# Supplementary Note: Sequential Mutants of a Minibinder Against YtxJ

The target was the bacillithiol system redox-active protein YtxJ from Haliscomenobacteraceae; the sequence used may be one domain of it.

Target sequence: MGFLDNIFRQQNADIFPEWKILQTEDQLDALIQDSHAKPVVLFKHSIYCGISARIMHQLEKDWNFNNEELDFYYLDLITFRPISNKIASVTGVVHQSPQVILLQEGQVRYHTSHHMISVTGLREALERA

Starting binder sequence: EFHGELEVFRVRRLVVEIRRLSSGNYHVVSRYNSPKVSMEMVETITLDQLRDQLEYWQRRLGQ

Modelled complex:
Amino acid sequence: MGFLDNIFRQQNADIFPEWKILQTEDQLDALIQDSHAKPVVLFKHSIYCGISARIMHQLEKDWNFNNEELDFYYLDLITFRPISNKIASVTGVVHQSPQVILLQEGQVRYHTSHHMISVTGLREALERA
Amino acid sequence: EFHGELEVFRVRRLVVEIRRLSSGNYHVVSRYNSPKVSMEMVETITLDQLRDQLEYWQRRLGQ
Repeated sequence: MGFLDNIFRQQNADIFPEWKILQTEDQLDALIQDSHAKPVVLFKHSIYCGISARIMHQLEKDWNFNNEELDFYYLDLITFRPISNKIASVTGVVHQSPQVILLQEGQVRYHTSHHMISVTGLREALERA
Repeated sequence: EFHGELEVFRVRRLVVEIRRLSSGNYHVVSRYNSPKVSMEMVETITLDQLRDQLEYWQRRLGQ
């Protein structure tokens, strides 16, 4: 019985938010247009970095948005770097990792990065708009 | 300074090397390697943080 066998307490059934996955540049073009009808959030992230993984974990634990409030898109920065580059180019928001960008009516309304990312921050930004 | 033996956690392409420090915290080196991308992160974290992190990675990446 090794260290790793003793560190894991149990595996619970996980209830994760049903986030959309951004995988193509065509999706990016479409979601910008979709932001005219409903707020869109882009989440640029790498699960393999411990700090970023903890930020994502906290976002999932606190998640309280329903599908009518916003569309939330996860972008895997390791796999889809060209899409991340296009986001920076078309939005003018300098790339950070992890990063959230709120789009409404085709415009950036809010963005933040690193430890500042939170459900509370996203909700406040949505209510301010 | 290190006081524990090296422990290795693996899930998919992620390899995590773990050693206990004399402070009681853990030195954690996480590495991701693919044909196109190599990443390394070094951090010092508590046992509770380490447990939560490894459990989360196992749940998210271990299917």

All structures and binding outcomes described here came from a structure prediction model; none was measured.

## 1. V37Y and E55Q

This mutant carried two swaps in the binder. V37, on strand 4, packed against target I78. E55, on helix 1, lay against target F8, and its side chain hydrogen-bonded to the backbone of target R9. According to the prediction, the V37Y and E55Q mutant bound the target better than the starting design, so both swaps were kept. Y37 still covered I78, while the Q55 side chain hydrogen-bonded to the backbone of target I7 and touched F8 and Q11. Binder L47 also gained contact with target F3. A likely reason is that the neutral amide of Q55 could bond to the target's backbone without bringing a negative charge into the interface, though the two swaps were not separated.

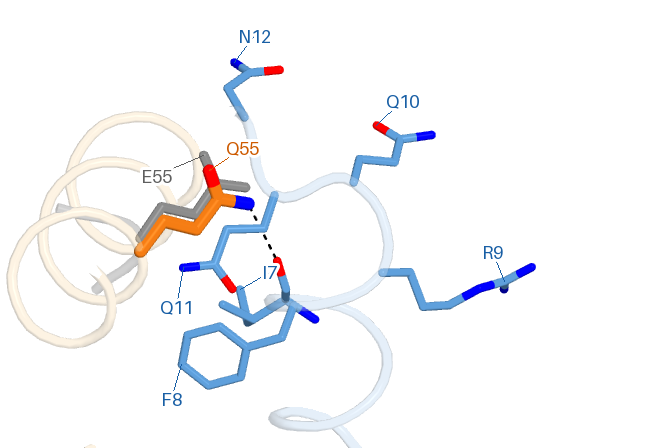
Close-up of E55Q, with the old side chain in gray, the new one in orange and target residues including I7, F8, R9 and Q11 in blue. In every panel, a dashed line is a polar contact in that particular model; the text goes by what most predictions agree on, which may be fewer bonds.

## 2. K36E and Y56L

K36 sat in a loop of the binder, with no steady contact to the target. Y56, on helix 1, packed against target F16, I47, A53, H57 and E60, and hydrogen-bonded to E60. Predicted affinity for K36E with Y56L: a large improvement over the best design so far. Both swaps were carried forward. E36 still met nothing on the target. L56 rested on I47, A53, M56 and H57, giving up the bond to E60, while binder R59 turned from target D14 to a salt bridge with E60. The probable gain was a greasy side chain on a largely nonpolar patch, with E60 left to an arginine. The contacts don't show what K36E contributed.

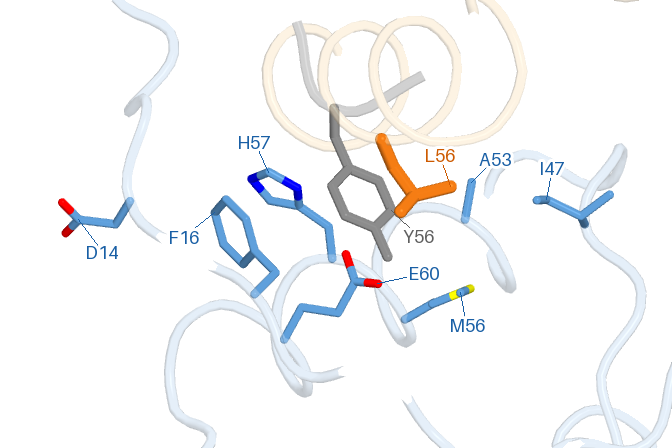
Close-up of Y56L, showing target residues I47, A53, M56, H57 and E60.

## 3. M39Q and R51H

M39, on strand 4 of the binder, packed against target Y48, and R51, on helix 1, packed against target I7. The swaps put a polar amide at the first position and a smaller, less strongly charged ring at the second. The prediction listed the pair's effect on binding as strongly unfavorable, and the best design so far stayed as it was. The mutant had no reliably placed interface, so no new contacts can be described. One plausible cause is the loss of the nonpolar M39 side chain beside the aromatic ring of Y48, but R51H may have contributed as much.

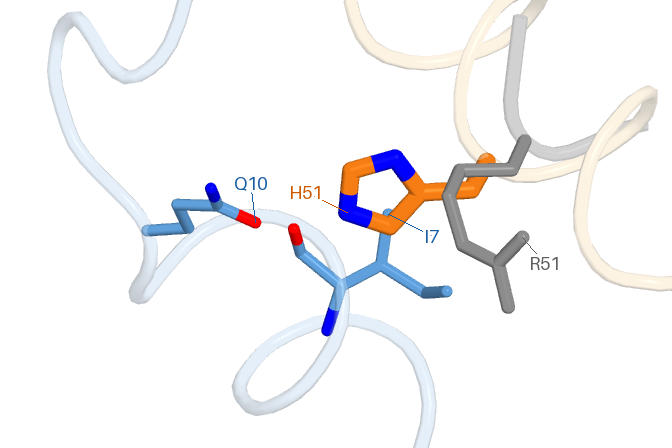
Close-up of R51H, with target residues I7 and Q10.

## 4. Y32F and D48E

Y32, on strand 3 of the binder, packed against target Y48. D48, on helix 1, had no steady contact with the target. Y32F removed only a hydroxyl group, and D48E lengthened an acidic side chain while keeping its charge. In the model, these swaps rendered the binder far less sticky toward the target, and neither was kept. F32 still packed against Y48, and E48 still touched nothing steadily. The listed contacts therefore don't explain the size of the predicted drop, nor do they show which swap was responsible.

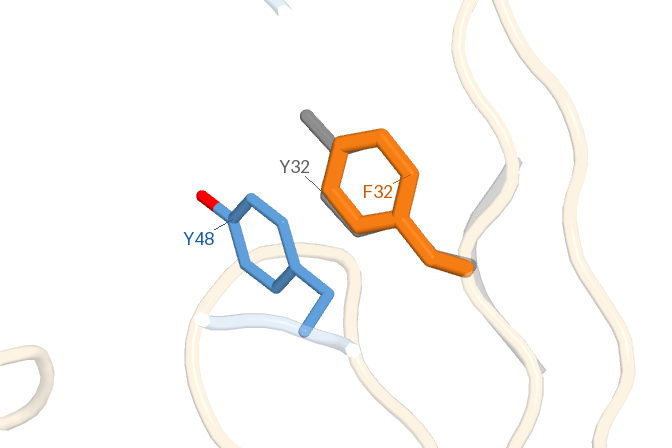
Close-up of Y32F beside target residue Y48.

## 5. M39A and Q53W

M39 was again changed, this time to a small alanine; in the best design so far it packed against target Y48. Q53, on helix 1 of the binder, packed against target G50 and R54 and hydrogen-bonded to R54. According to the prediction, the M39A and Q53W mutant bound the target much worse than the best design so far, which was retained. The predicted complex was too uncertain to assign contacts to A39 or W53. Tryptophan is much bulkier than glutamine and can't replace its amide, so a poor fit beside G50 and R54 is a reasonable inference, with the trimmed M39 a second possible cause.

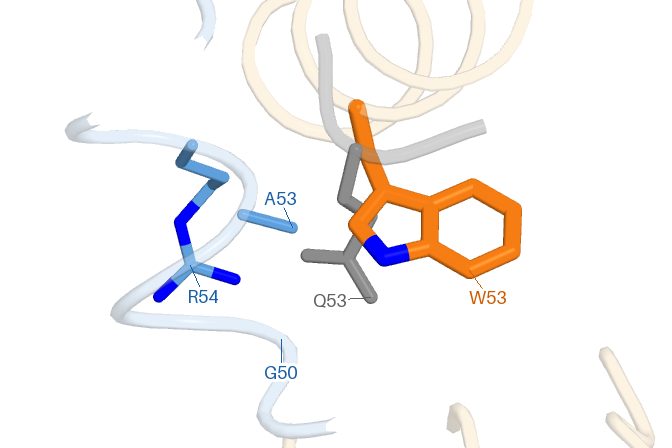
Close-up of Q53W laid onto the earlier design's pose, with target residues G50, A53 and R54.

## 6. D52H and Q53W

Q53W was tried with a different partner. D52, its neighbor on helix 1 of the binder, packed against target H57; Q53 contacted G50 and R54 as before, including the hydrogen bond to R54. Predicted affinity for D52H with Q53W: a large decline from the best design so far. Neither swap was adopted. Again, the model offered no trustworthy placement for the new side chains. D52H exchanged an acidic group for an imidazole facing the target's own histidine, and W53 again brought bulk in place of an amide. Either could have disturbed this stretch of the helix, and the mutant doesn't distinguish them.

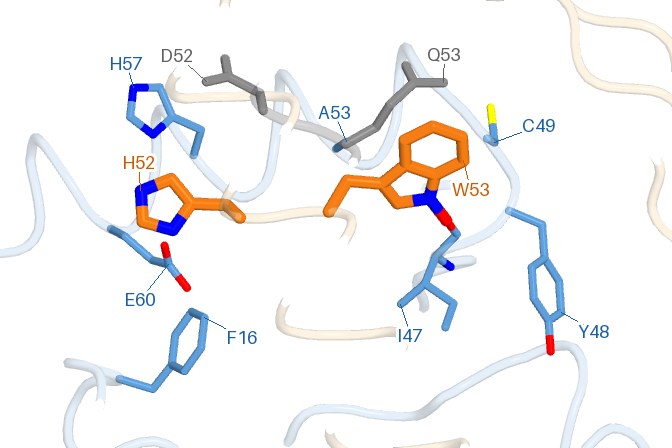
Close-up of D52H and Q53W, with target residues including I47, Y48, A53, H57 and E60.

## 7. I45Y and Q55L

I45, on strand 4 of the binder, made only marginal contact with target R54. Q55, on helix 1, packed against target Q11; its side chain hydrogen-bonded to the backbone of I7, and its own backbone bonded to Q11. The prediction listed the effect of I45Y with Q55L as strongly unfavorable, so the best design so far was unchanged. Y45 grazed G50 and R54. L55 packed against F8 and Q11, but both hydrogen bonds at this position were gone, and binder Q53 lost its contacts with R54. Leucine's inability to hydrogen-bond through its side chain probably contributed, although I45Y can't be excluded.

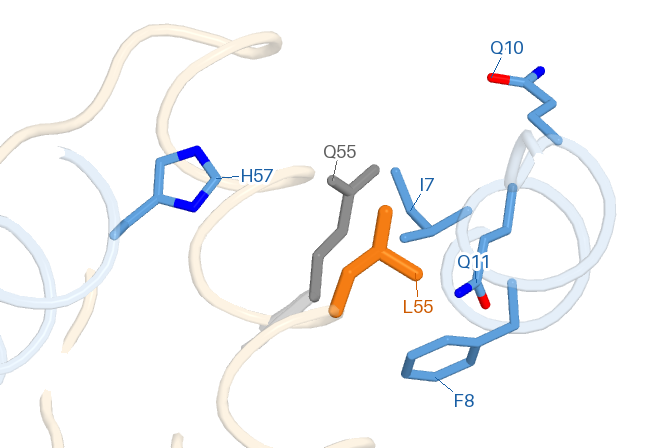
Close-up of Q55L, with target residues I7, F8, Q10, Q11 and H57.

## 8. Y37T and Q49A

Y37, on strand 4 of the binder, packed against target I78. Q49, on helix 1, packed against target R54. Both swaps shortened the side chain. In the model, they rendered the binder far less sticky toward the target, and the previous best was kept. T37 and A49 made only fleeting contact with I78 and R54. Binder M39 moved onto I78, while W57 lost its packing on target Y48 and A53. The simplest inference is that both replacements were too small to cover the surfaces their predecessors had covered.

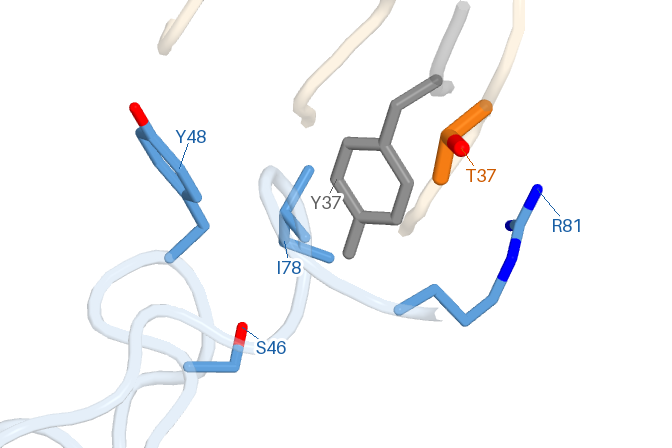
Close-up of Y37T, with target residues S46, Y48, I78 and R81.

## 9. Y32R and L56Y

Y32, on strand 3 of the binder, packed against target Y48, while L56, on helix 1, lay against target I47, A53, M56 and H57. L56Y restored the tyrosine of the starting design. According to the prediction, the Y32R and L56Y mutant bound the target much worse than the best design so far; neither swap was kept. R32 still packed on Y48 and gained a hydrogen bond to T79. Y56 regained F16 and a hydrogen bond to E60, but lost I47 and M56. These new polar contacts evidently didn't compensate in the prediction, perhaps because nonpolar packing by L56 was lost.

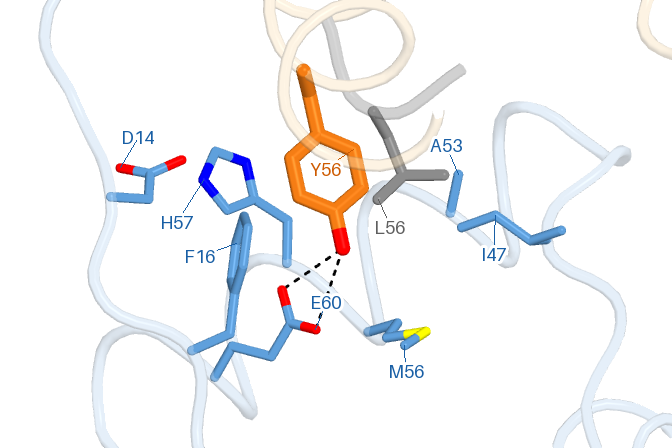
Close-up of L56Y, with target residues F16, I47, A53, M56, H57 and E60.

## 10. F9V and D52K

F9, on strand 1 of the binder, packed against target L4 and F8. D52, on helix 1, packed against target H57. The swaps replaced an aromatic ring with a small branched side chain and an acid with a base. Predicted affinity for F9V with D52K: a large decline from the best design so far, which remained in place. No dependable interface was modelled for either new residue. Valine is nonpolar but much smaller than phenylalanine, so weaker coverage of L4 and F8 is a likely factor; the reversed charge at position 52 is another.

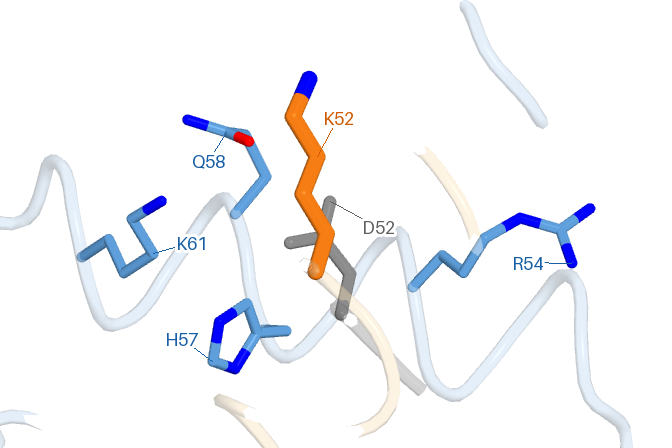
Close-up of D52K laid onto the earlier design's pose, with target residues R54, H57, Q58 and K61.

## 11. R59N and R60E

These neighbors sat near the end of helix 1 of the binder, and both formed salt bridges with target E60. R59 also packed against F16 and hydrogen-bonded to H57, while R60 packed against I47 and M56. The prediction listed the effect of R59N with R60E as strongly unfavorable, and both arginines were retained. The altered complex couldn't be placed with confidence. The probable reason is electrostatic: the mutant removed both positive charges facing E60 and added a negative one. How much each swap cost is unknown.

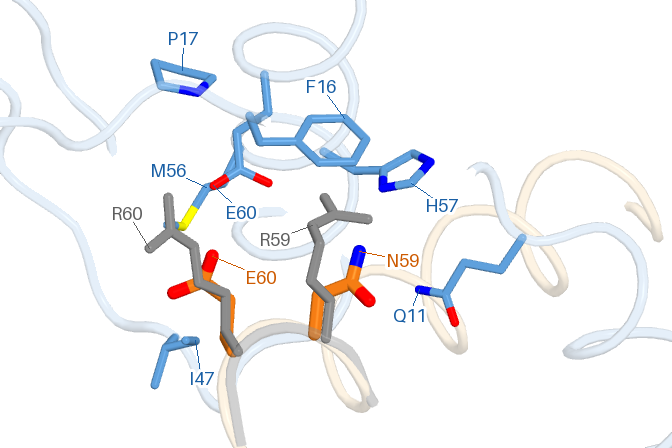
Close-up of R59N and R60E laid onto the earlier design's pose, with target residues F16, I47, M56, H57 and E60.

## 12. I18V and R60Q

I18, on strand 2 of the binder, packed against target F3. R60, on helix 1, packed against target I47 and M56 and formed a salt bridge with E60. In the model, I18V and R60Q together rendered the binder far less sticky toward the target, so the best design so far stood. Neither V18 nor Q60 had a position certain enough to describe. I18V was a modest trim that kept the side chain nonpolar, whereas R60Q removed a positive charge opposite E60. The lost charge is the more obvious explanation, but it was not tested alone.

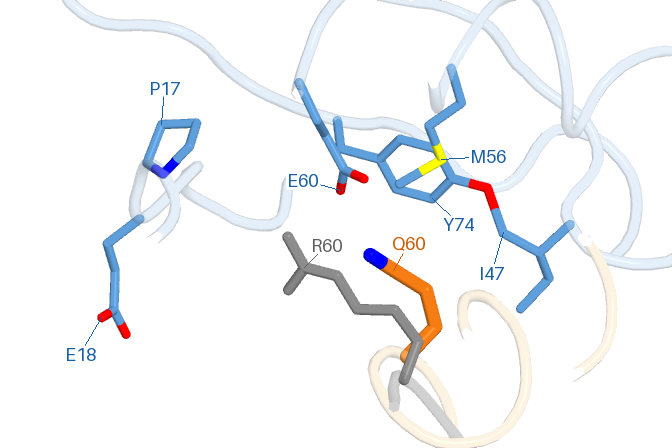
Close-up of R60Q, with target residues including I47, M56 and E60.

## 13. Y37V and Q55E

This mutant returned two positions to their starting residues while keeping E36 and L56. Y37, on strand 4 of the binder, packed against target I78; Q55, on helix 1, bonded to the I7 backbone through its side chain and to Q11 through its own backbone. According to the prediction, the Y37V and Q55E mutant bound the target much worse than the best design so far, and the reversal was not kept. No settled contacts were modelled for V37 or E55. The result suggests that Y37 and Q55 mattered as a pair in this background, perhaps through greater bulk at 37 and a neutral amide at 55.

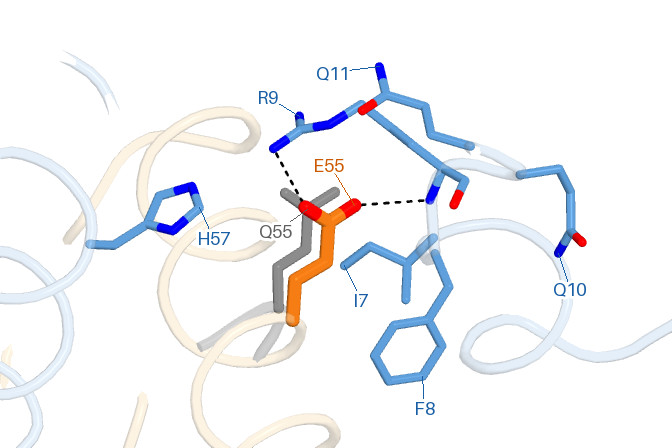
Close-up of Q55E, with target residues I7, F8, R9, Q10, Q11 and H57.

## 14. E7S and E43N

E7, on strand 1 of the binder, packed against target F3, and E43, on strand 4, formed a salt bridge with target R54. Both swaps replaced an acid with a neutral polar residue. Predicted affinity for E7S with E43N: a large decline from the best design so far. Neither was carried forward. The model gave no firm interface for S7 or N43. Asparagine has no charge with which to pair with R54, making the lost salt bridge a reasonable suspect, while the shorter S7 may also have covered F3 less well.

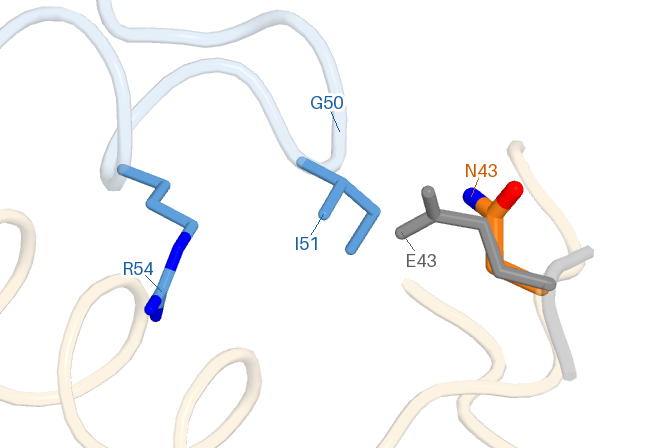
Close-up of E43N, with target residues G50, I51 and R54.

## 15. E7R and R59E

Both swaps reversed a charge. E7, on strand 1 of the binder, packed against target F3; R59, on helix 1, packed against F16, hydrogen-bonded to H57 and formed a salt bridge with E60. The prediction listed the effect of E7R with R59E as strongly unfavorable, and the best design so far was retained. The placement of the mutant was too doubtful to read contacts from. R59E set an acid where a base had paired with E60, so repulsion between like charges is the likeliest inference, with E7R's share unresolved.

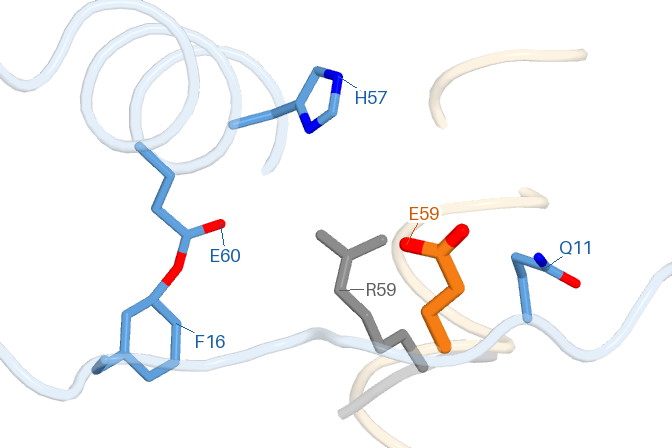
Close-up of R59E, with target residues Q11, F16, H57 and E60.

## 16. Y37V and L56Y

Here Y37, which packed against target I78 from strand 4 of the binder, and L56, which covered target I47, A53, M56 and H57 from helix 1, both reverted to their starting residues. In the model, the pair rendered the binder far less sticky toward the target, and neither reversal was adopted. V37 still packed on I78. Y56 recovered F16 and the hydrogen bond to E60, but not M56, and binder M39 shifted from Y48 to I78. As in the earlier L56Y mutant, a bond to E60 accompanied a worse prediction, consistent with this position favoring leucine.

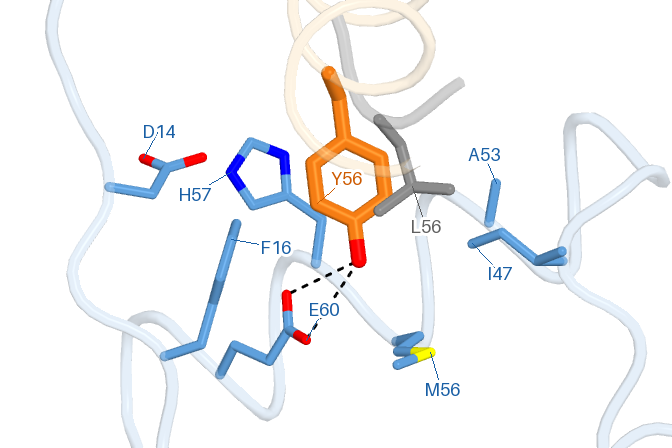
Close-up of L56Y in the mutant with Y37V, showing target residues F16, I47, A53, M56, H57 and E60.

## 17. L47Q and D52E

L47, near the start of helix 1 of the binder, packed against target F3. D52, farther along the same helix, packed against target H57. According to the prediction, the L47Q and D52E mutant bound the target much worse than the best design so far, which was left unchanged. No reliable contacts could be assigned to Q47 or E52. L47Q put a polar amide against an aromatic ring, a plausible source of the loss. D52E kept the charge but added length, and its separate effect is unknown.

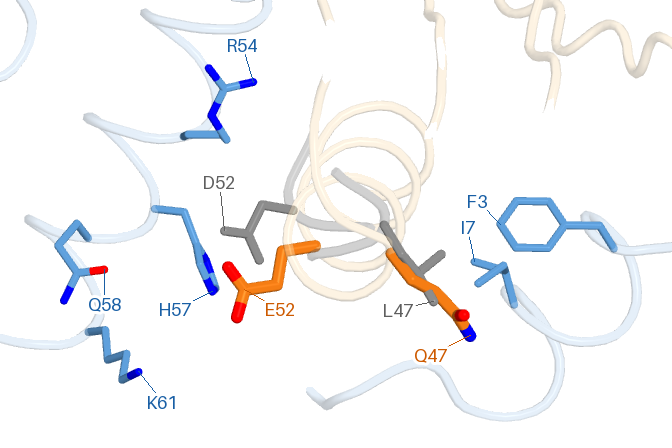
Close-up of L47Q and D52E, with target residues including F3, I7, R54 and H57.

## 18. E43D and R59Y

E43, on strand 4 of the binder, formed a salt bridge with target R54. R59, on helix 1, packed against F16, hydrogen-bonded to H57 and formed a salt bridge with E60. Predicted affinity for E43D with R59Y: a large decline from the best design so far, so neither swap was kept. D43 preserved the salt bridge to R54. Y59 kept only the packing on F16, and binder Q53 lost its contact with G50 and its hydrogen bond to R54. The missing positive charge opposite E60 is the likeliest reason, although the shorter acid at 43 may have played a part.

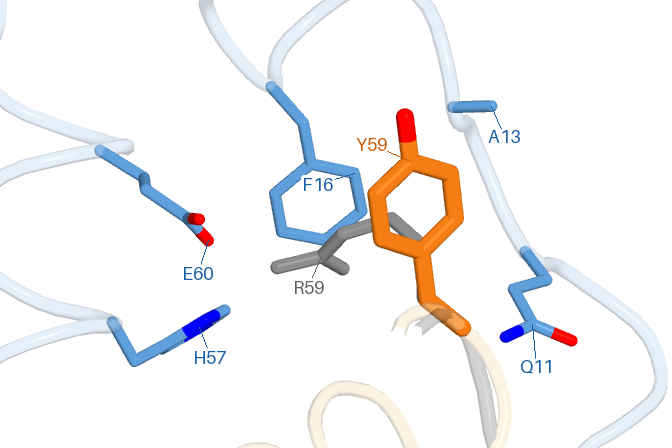
Close-up of R59Y, with target residues Q11, A13, F16, H57 and E60.

The overall best design was the starting sequence with V37Y, E55Q, K36E and Y56L, predicted to bind far better than the start.

Final binder sequence: EFHGELEVFRVRRLVVEIRRLSSGNYHVVSRYNSPEYSMEMVETITLDQLRDQLQLWQRRLGQ

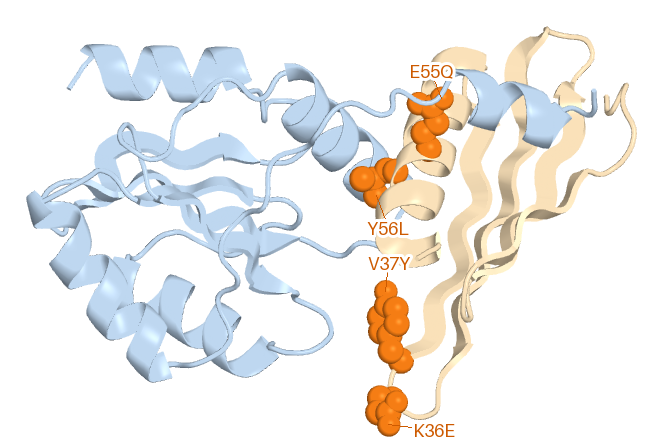
The whole final complex, with the target in pale blue, the binder in pale orange and the side chains that differ from the start as orange spheres.

## What this target wants from a binder

The predictions favor a binder whose helix 1 carries much of the interface, supported by its strands. Nonpolar side chains suit the target's greasy surface: F9 against L4 and F8, I18 and L47 against F3, M39 against Y48, and L56 against I47, A53 and M56. L50, L54, W57 and L61 also lay in the interface but were never varied, so their importance is inferred from contacts alone.

Charge should match the target. R59 and R60 faced E60, and every replacement tried at either position came with a large predicted loss. E43 paired with R54; even E43D, which kept that pairing, did poorly alongside R59Y. At 55, a neutral glutamine that can bond to the target's backbone was favored over glutamate or leucine. Y37 was favored over valine or threonine, and Q53 over tryptophan.

The things to avoid are polar or undersized replacements at the nonpolar contacts, acids facing E60, and added bulk at 53. D52 is best left alone, since histidine, lysine and glutamate all appeared in weaker mutants, as did both replacements for Y32. Because every mutant combined two swaps, these remain preferences of position and context, not measured effects of single residues. The benefit of K36E, in particular, remains unexplained.